Scientist: The target is large ribosomal subunit protein uL23 from the Microgenomates group, possibly just one domain of it: MLLKAVITEKTMREAKDKRYTFAVTLASTKPEIKRLVENMFGVNVIKVQTLVMPGKSRRSRRMGAETRANDWKKAVVQINSKQSIDLWKKD

The starting binder is a nanobody, numbered sequentially along its chain: EVQLVESGGGLVQAGGSLRLSCAASGSTFNIRSMGWYRQAPGKQRVVVASINNKGSTWYSNSVKGRFTISRDNAKNTVYLQMNSLKPEDTAVYYCWLLKPSGSMYWGQGTQVTVSS

Co-folded model of the target and the binder:
Amino acid sequence: MLLKAVITEKTMREAKDKRYTFAVTLASTKPEIKRLVENMFGVNVIKVQTLVMPGKSRRSRRMGAETRANDWKKAVVQINSKQSIDLWKKD
Amino acid sequence: EVQLVESGGGLVQAGGSLRLSCAASGSTFNIRSMGWYRQAPGKQRVVVASINNKGSTWYSNSVKGRFTISRDNAKNTVYLQMNSLKPEDTAVYYCWLLKPSGSMYWGQGTQVTVSS
């Protein structure tokens, strides 16, 4: 399963409220995401919200034909208020 | 402060088996979890398997029933037993280690190539 942190100013602000944003595989389910995050990070996941995001359209140089990147799934994972995940720090 | 060394990769025919090892050295006190990513050519890394400090395991649906993750706490080593290998399993396999602080470490990877 893809599990890639989505790091933006907005998602970093949301992390202060214990909400963490990931790009995941389209086939991923909320229970599967919850289990992986709980197992990997040792946290209690309260809620998982998912949204299928459209792939970005890109104009082809050939006669204006349009191409589209693959769709992806955004997962917002809320954890226990006394816990945290540090996804942007590298030791 | 933590170094991870993967081994056990190689070339194997479809239906075959391999066992990957990942030895951790350095500041390995208080490990939260260890596990494996893989990255196929031209694709993003995906989580394959995870084992936490309580011994609980997680597997990607693509490998469930074929792969087994295990851990030797005395050696700070994690293993991935890969059975019934398919060409789709061809990738570089990376070991990772997560400390309770949130610090994550990974190794240089080991190539697994499954030919038909």
């Amino acid at each position: 399963m893809l599990l890639k942190a989505v790091i933006t100013e907005k998602t970093m602000r949301e992390a202060k409220d214990k909400r963490y944003t990931f790009a995941v595989t389209l086939a991923s389910t909320k229970p599967e995401i919850k289990r992986l995050v709980e197992n990997m990070f040792g946290v209690n996941v309260i809620k998982v919200q998912t949204l299928v995001m459209p792939g970005k359209s890109r104009r082809s140089r050939r006669m204006g034909a349009e191409t589209r990147a693959n769709d992806w799934k955004k997962a917002v994972v809320q954890i226990n208020s006394k816990q945290s995940i540090d996804l942007w720090k590298k030791d | 402060e933590v170094q991870l060394v993967e081994s056990g990769g190689g070339l194997v025919q479809a239906g075959g088996s391999l066992r990957l090892s990942c030895a951790a050295s350095g500041s390995t006190f208080n490990i939260r979890s260890m596990g494996w990513y893989r990255q196929a050519p031209g694709k993003q890394r995906v989580v394959v398997a995870s084992i936490n400090n309580k011994g609980s395991t997680w597997y990607s649906n693509s490998v469930k029933g074929r792969f087994t993750i295990s851990r030797d706490n005395a050696k700070n080593t994690v293993y991935l037993q890969m059975n019934s290998l398919k060409p789709e399993d061809t990738a570089v396999y990376y070991c990772w280690l997560l400390k309770p602080s949130g610090s994550m470490y990974w190794g240089q990877g080991t190539q697994v190539t499954v030919s038909s």

Where does it sit?

Colleague: It covers the target's helical stretch from Glu32 to Phe41, with the framework against the target's Met1 and Leu2 and CDR3 reaching toward its C-terminal loop. All the structures and outcomes here come from a structure prediction model, without experimental checks.

Scientist: What does Gly102Tyr in CDR3 do?

Colleague: It is expected to enhance affinity. Glycine only grazes the target's Asp86, whereas tyrosine rests against Val43, Ser84, Ile85 and Asp86. The ring probably covers surface that glycine leaves bare. This variant becomes the parent sequence, the baseline we keep until something beats it.

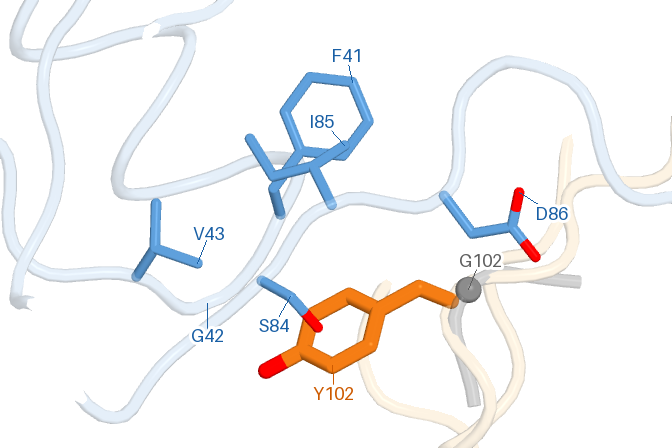
Gly102Tyr near target Val43 and Ser84 to Asp86, with the old side chain gray, the new one orange and target residues blue. Only one of the repeated predictions is pictured each time, with dashes for its possible hydrogen bonds; only those that persist from model to model count as bonds in the text.

Scientist: And Ser56Asn in CDR2, with Tyr102Ala and Ser103Asp in CDR3?

Colleague: That is a large predicted loss, with no reliable pose, so the parent stays. In the parent, Ser56 hydrogen-bonds through its backbone to the target's Asn39, and Ser103 lies against its Asp91. Losing the tyrosine ring and putting an acid near Asp91 could both hurt, but the swaps can't be judged separately.

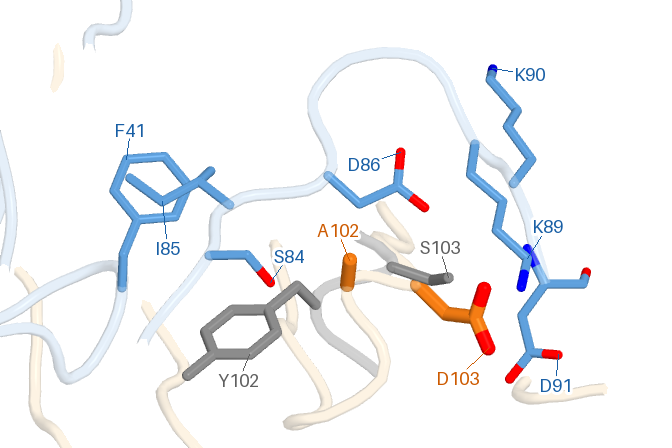
Tyr102Ala and Ser103Asp, overlaid on the parent's pose, near target Ser84 to Asp86 and Lys89 to Asp91.

Scientist: What about Leu98Ile, also in CDR3?

Colleague: It is expected to reduce affinity, so leucine stays. Leucine touches the target's Phe41, and isoleucine touches both Phe41 and Met40. The contacts don't explain the loss, though branching nearer the backbone may suit this spot less well.

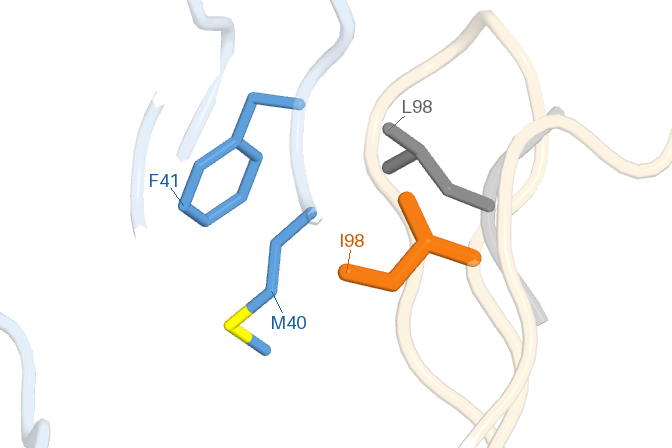
Leu98Ile beside target Met40 and Phe41.

Scientist: How does Ser101Asp fare in the same loop?

Colleague: It brings a predicted loss and is dropped. Serine brushes the target's Asp86 and Asp91, while aspartate brushes only Asp86. A negative charge is plausibly unwelcome near these acidic residues.

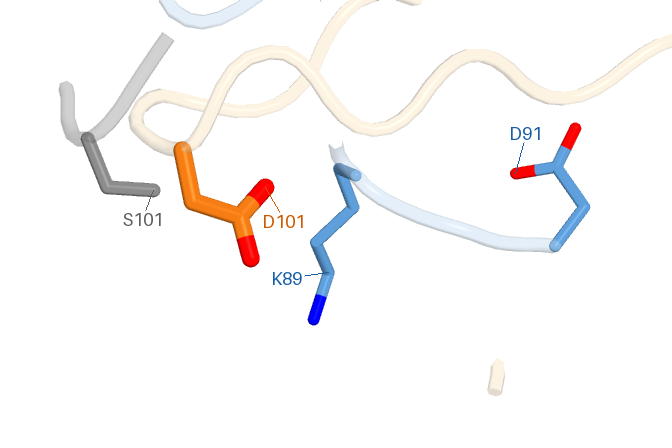
Ser101Asp with target Lys89 and Asp91.

Scientist: What happens with Ser56Thr in CDR2?

Colleague: Predicted affinity is about the same, and the parent stands. Both residues hydrogen-bond to the target's Asn39 through their backbone, which is probably why an added methyl group matters little.

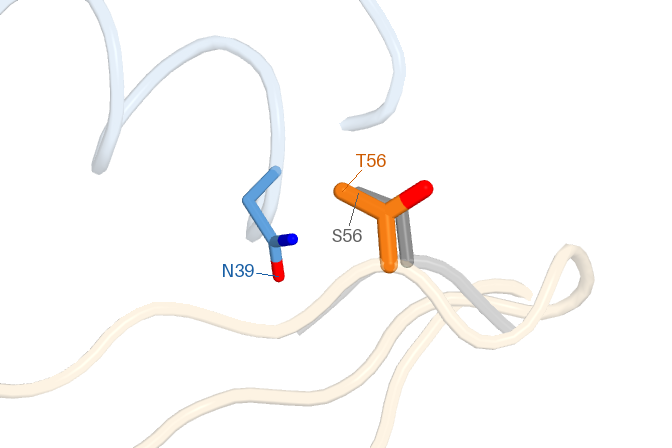
Ser56Thr beside target Asn39.

Scientist: And Trp58Gln, further along CDR2?

Colleague: This swap is expected to reduce affinity sharply, so it is discarded. Tryptophan lies across the target's Met1, Arg35, Leu36 and Asn39, bridging the N-terminus and the helix. With glutamine, no dependable pose emerges. A smaller, flexible polar side chain presumably can't replace that broad ring.

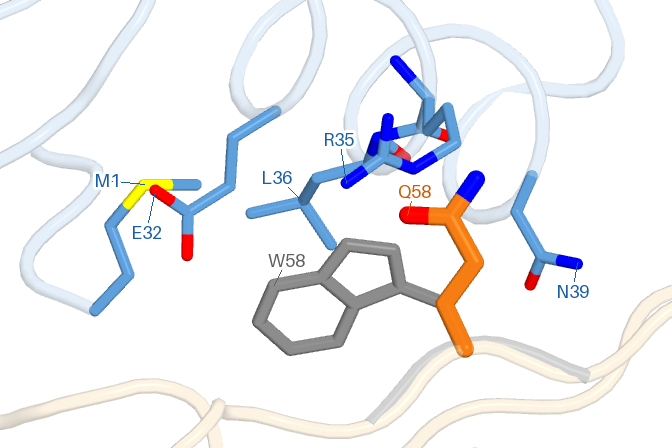
Trp58Gln, overlaid on the parent's pose, with target Met1, Glu32, Arg35, Leu36 and Asn39.

Scientist: Suppose we combine Ser33Arg in CDR1 with Ser50Asn and Ser56Gly in CDR2.

Colleague: The predicted loss is large, and we keep the parent. There, Ser33 nestles against the target's Met40 and hydrogen-bonds to its backbone, while Ser50 and the backbone of Ser56 bond to its Asn39. The variant can't be placed with confidence. Larger side chains at 33 and 50 may crowd the helix, but no single swap can be blamed.

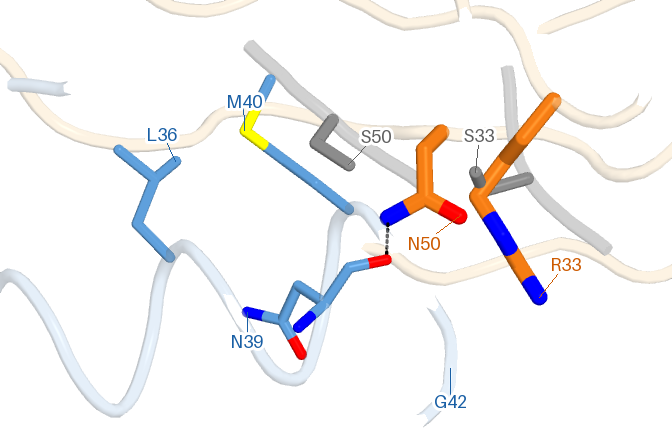
Ser33Arg and Ser50Asn near target Leu36, Asn39, Met40 and Gly42.

Scientist: What about Trp96Glu at the base of CDR3?

Colleague: It is expected to reduce affinity greatly and isn't kept. Tryptophan presses on the target's Met40, and the glutamate variant has no trustworthy pose. Trading a nonpolar ring for a charge against methionine likely costs both packing and favorable contact with water.

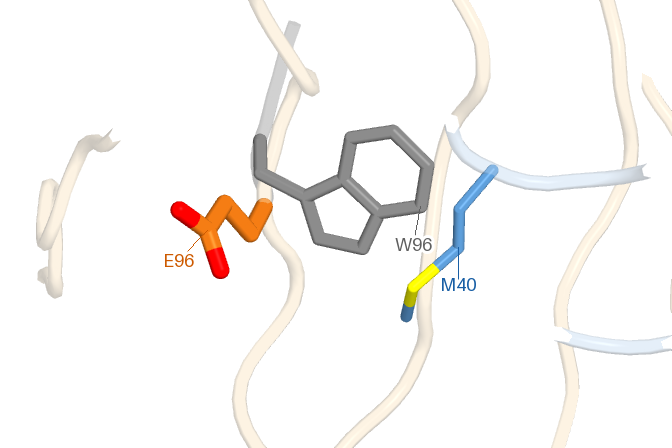
Trp96Glu beside target Met40.

Scientist: How about Leu98Tyr?

Colleague: That gives a predicted gain and becomes the parent sequence. Tyrosine keeps leucine's contact with the target's Phe41 and adds a hydrogen bond to the backbone of Asp86. Its ring and hydroxyl seem suited to spanning the helix and the loop. Elsewhere, binder Arg32 gains a hydrogen bond to the backbone of target Phe41, and binder Val47 meets target Met40. Binder Tyr102, however, loses its packing on the target's Ser84, Ile85 and Asp86, so the two tyrosines' contacts don't simply add up.

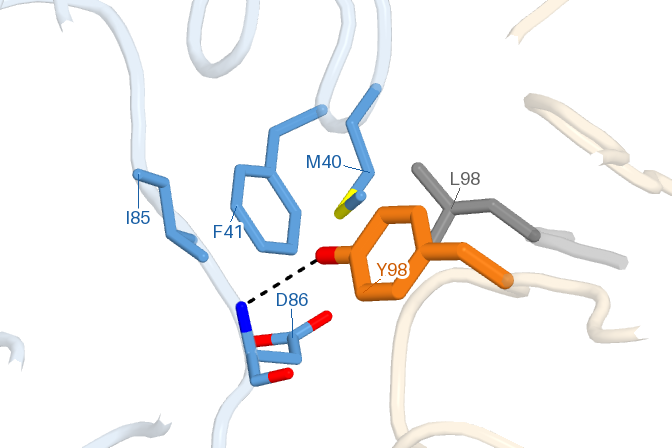
Leu98Tyr among target Met40, Phe41, Ile85 and Asp86.

Scientist: Now take Arg32Asn in CDR1, with Tyr98Leu and Pro100Ser in CDR3.

Colleague: A large loss is predicted, with no convincing pose, and the parent is retained. The swaps remove Arg32 and Tyr98, which bond to the backbone of target Phe41 and Asp86 respectively. Pro100 hardly reaches the target's Asp86, but may stiffen CDR3. Leu98 allows a pose in earlier parents, so that reversal alone is unlikely to explain everything.

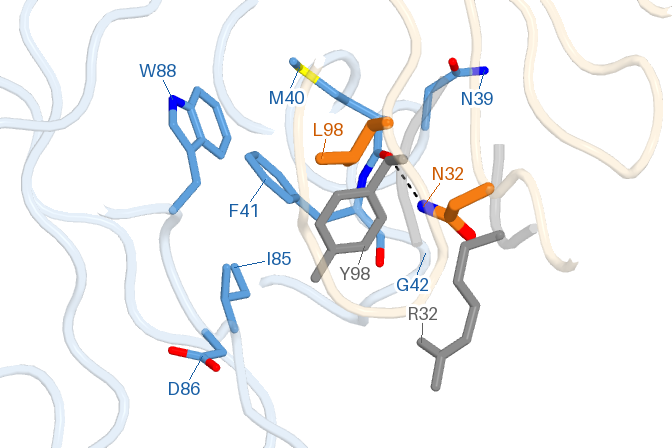
Tyr98Leu and Arg32Asn near target Asn39 to Gly42, Ile85, Asp86 and Trp88.

Scientist: And Tyr98Phe, Pro100Arg and Ser101Asp together?

Colleague: They are expected to reduce affinity substantially, so none is adopted. No pose is reliable here either. Phenylalanine lacks the hydroxyl that tyrosine can offer to the target's Asp86, and arginine removes proline's constraint on the loop. Ser101, whose backbone bonds to Asp86 in this parent, becomes an acid, a swap already unfavorable on its own. Each could contribute.

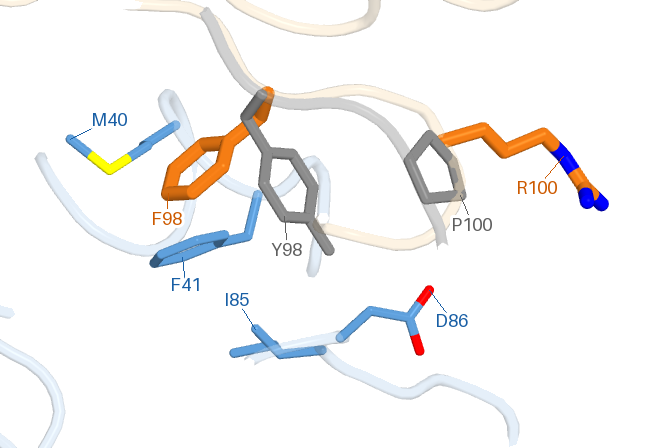
Tyr98Phe and Pro100Arg, overlaid on the parent's pose, with target Met40, Phe41, Ile85 and Asp86.

Scientist: What does Ser103Val do?

Colleague: It leaves predicted affinity essentially unchanged, so serine stays. Serine hydrogen-bonds to the backbone of the target's Leu87. Valine instead leans on Asp86, Trp88 and Lys89, and the binder's Met104 picks up target Phe41. The added packing may roughly offset the missing bond.

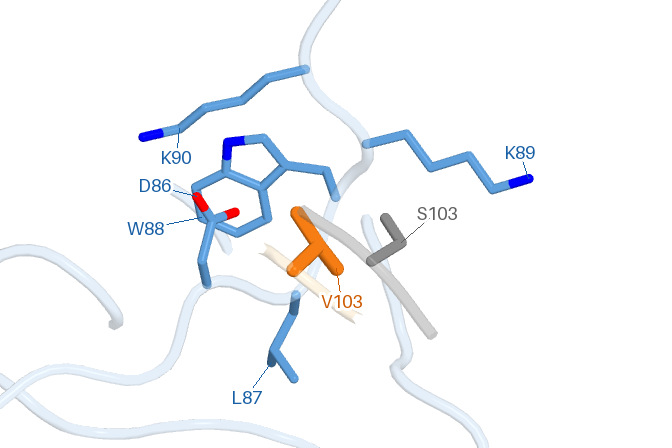
Ser103Val along target Asp86 to Lys90.

Scientist: And Thr57Gln in CDR2?

Colleague: No real change is predicted, and the parent carries on. Either residue only skims the target's Asn39, so this side chain probably contributes little.

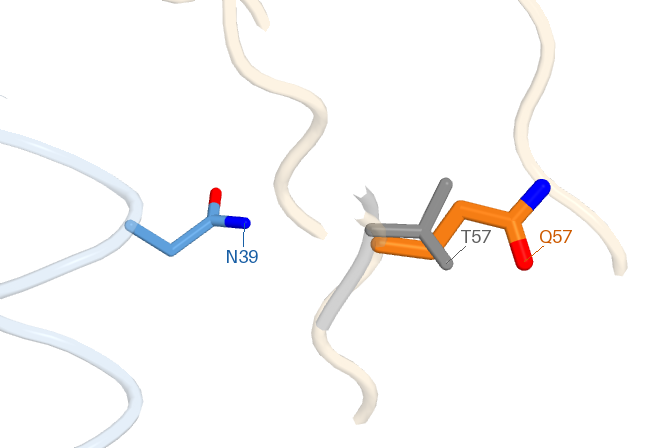
Thr57Gln near target Asn39.

Scientist: What about Ser50Thr and Asn52Ser in CDR2, plus Pro100Asn?

Colleague: The result is a large predicted loss, so the parent stays. The target's Asn39 remains well served: Thr50 keeps its hydrogen bond, Ser52 replaces packing with a bond from its backbone, and binder Ser56 gains a bond too. But Asn100 has no lasting target contact, and binder Tyr98 loses its bond to the backbone of target Asp86. Proline may help position CDR3, although it is never swapped alone.

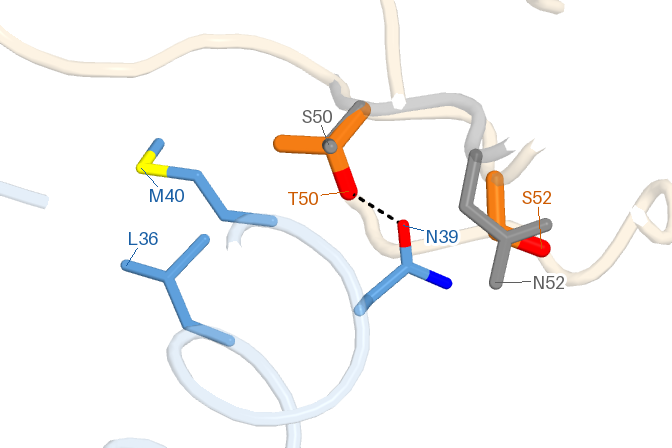
Ser50Thr and Asn52Ser near target Leu36, Asn39 and Met40.

Scientist: How do Arg32Lys, Trp96Phe and Ser103Asn fare together?

Colleague: They are expected to enhance affinity, and all three enter the parent sequence. Lys32 gives up arginine's bond to the backbone of target Phe41 and only grazes Asn39, Met40 and Phe41. Phe96 sits against the target's Met40, as tryptophan does. Asn103 rests on target Leu87 instead of bonding to its backbone. These contacts don't account for the gain, and no one swap can take the credit.

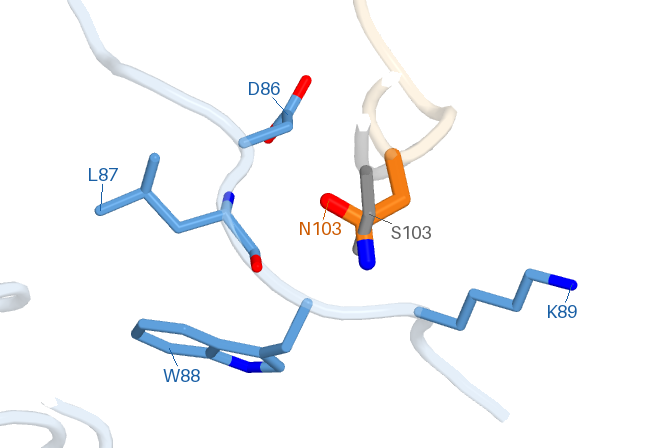
Ser103Asn beside target Asp86, Leu87, Trp88 and Lys89.

Scientist: And Ser56Glu, Phe96Trp and Lys99Arg?

Colleague: Predicted affinity holds about level, so the parent is kept. Glu56 preserves the bond from its backbone to the target's Asn39, and either ring at 96 covers target Met40. Neither lysine nor arginine at 99, in CDR3, engages the target consistently. The swaps may each be tolerated, or their effects may cancel.

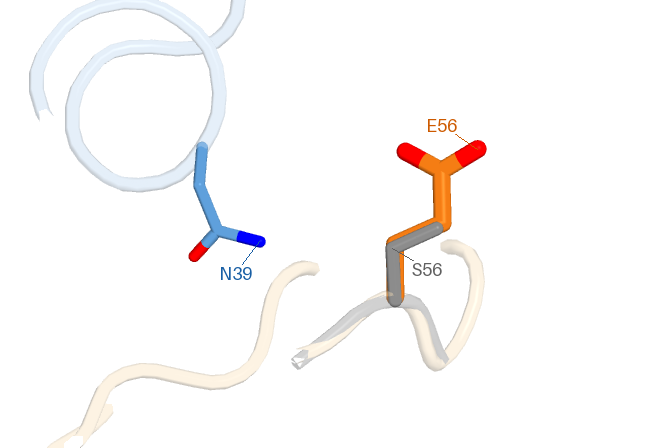
Ser56Glu beside target Asn39.

Scientist: Which design comes out best overall?

Colleague: The one carrying Arg32Lys, Trp96Phe, Leu98Tyr, Gly102Tyr and Ser103Asn: EVQLVESGGGLVQAGGSLRLSCAASGSTFNIKSMGWYRQAPGKQRVVVASINNKGSTWYSNSVKGRFTISRDNAKNTVYLQMNSLKPEDTAVYYCFLYKPSYNMYWGQGTQVTVSS

It shows a large predicted gain over the start, although its modelled interface is only moderately certain.

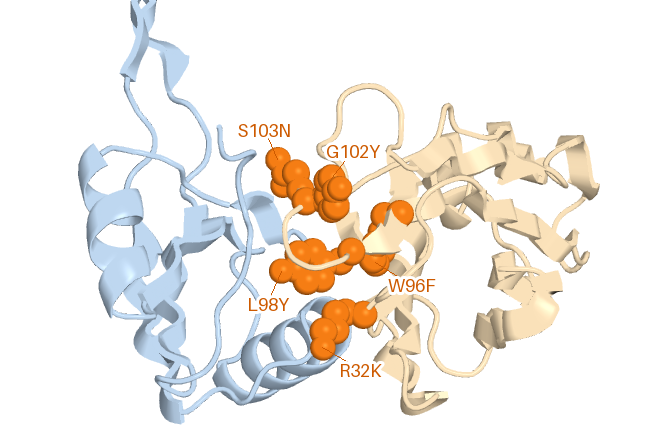
The whole final complex, with the target pale blue, the binder pale orange and side chains that differ from the start as orange spheres.

Scientist: So what does this target want from a binder?

Colleague: The predictions favor aromatic side chains along its helix: binder Trp58 across target Met1, Arg35, Leu36 and Asn39, phenylalanine or tryptophan at 96 against Met40, and Tyr98 linking Phe41 to the backbone of Asp86. Tyrosine also beats glycine at 102, though its contacts recede once Tyr98 is present.

Around these, the best design keeps small polar Ser33 and Ser50 bonding to the target's Met40 and Asn39. Its framework residues Gln44, Val46 and Val47 hold the target's N-terminus, and its Asn61 bonds to target Glu32. Binder positions 56, 57 and 103 allow some variety.

The predictions argue against glutamine at 58, isoleucine at 98, and acids at 96 or 101. Pro100 is prudent to keep, since every variant replacing it has a large predicted loss, though always alongside other swaps.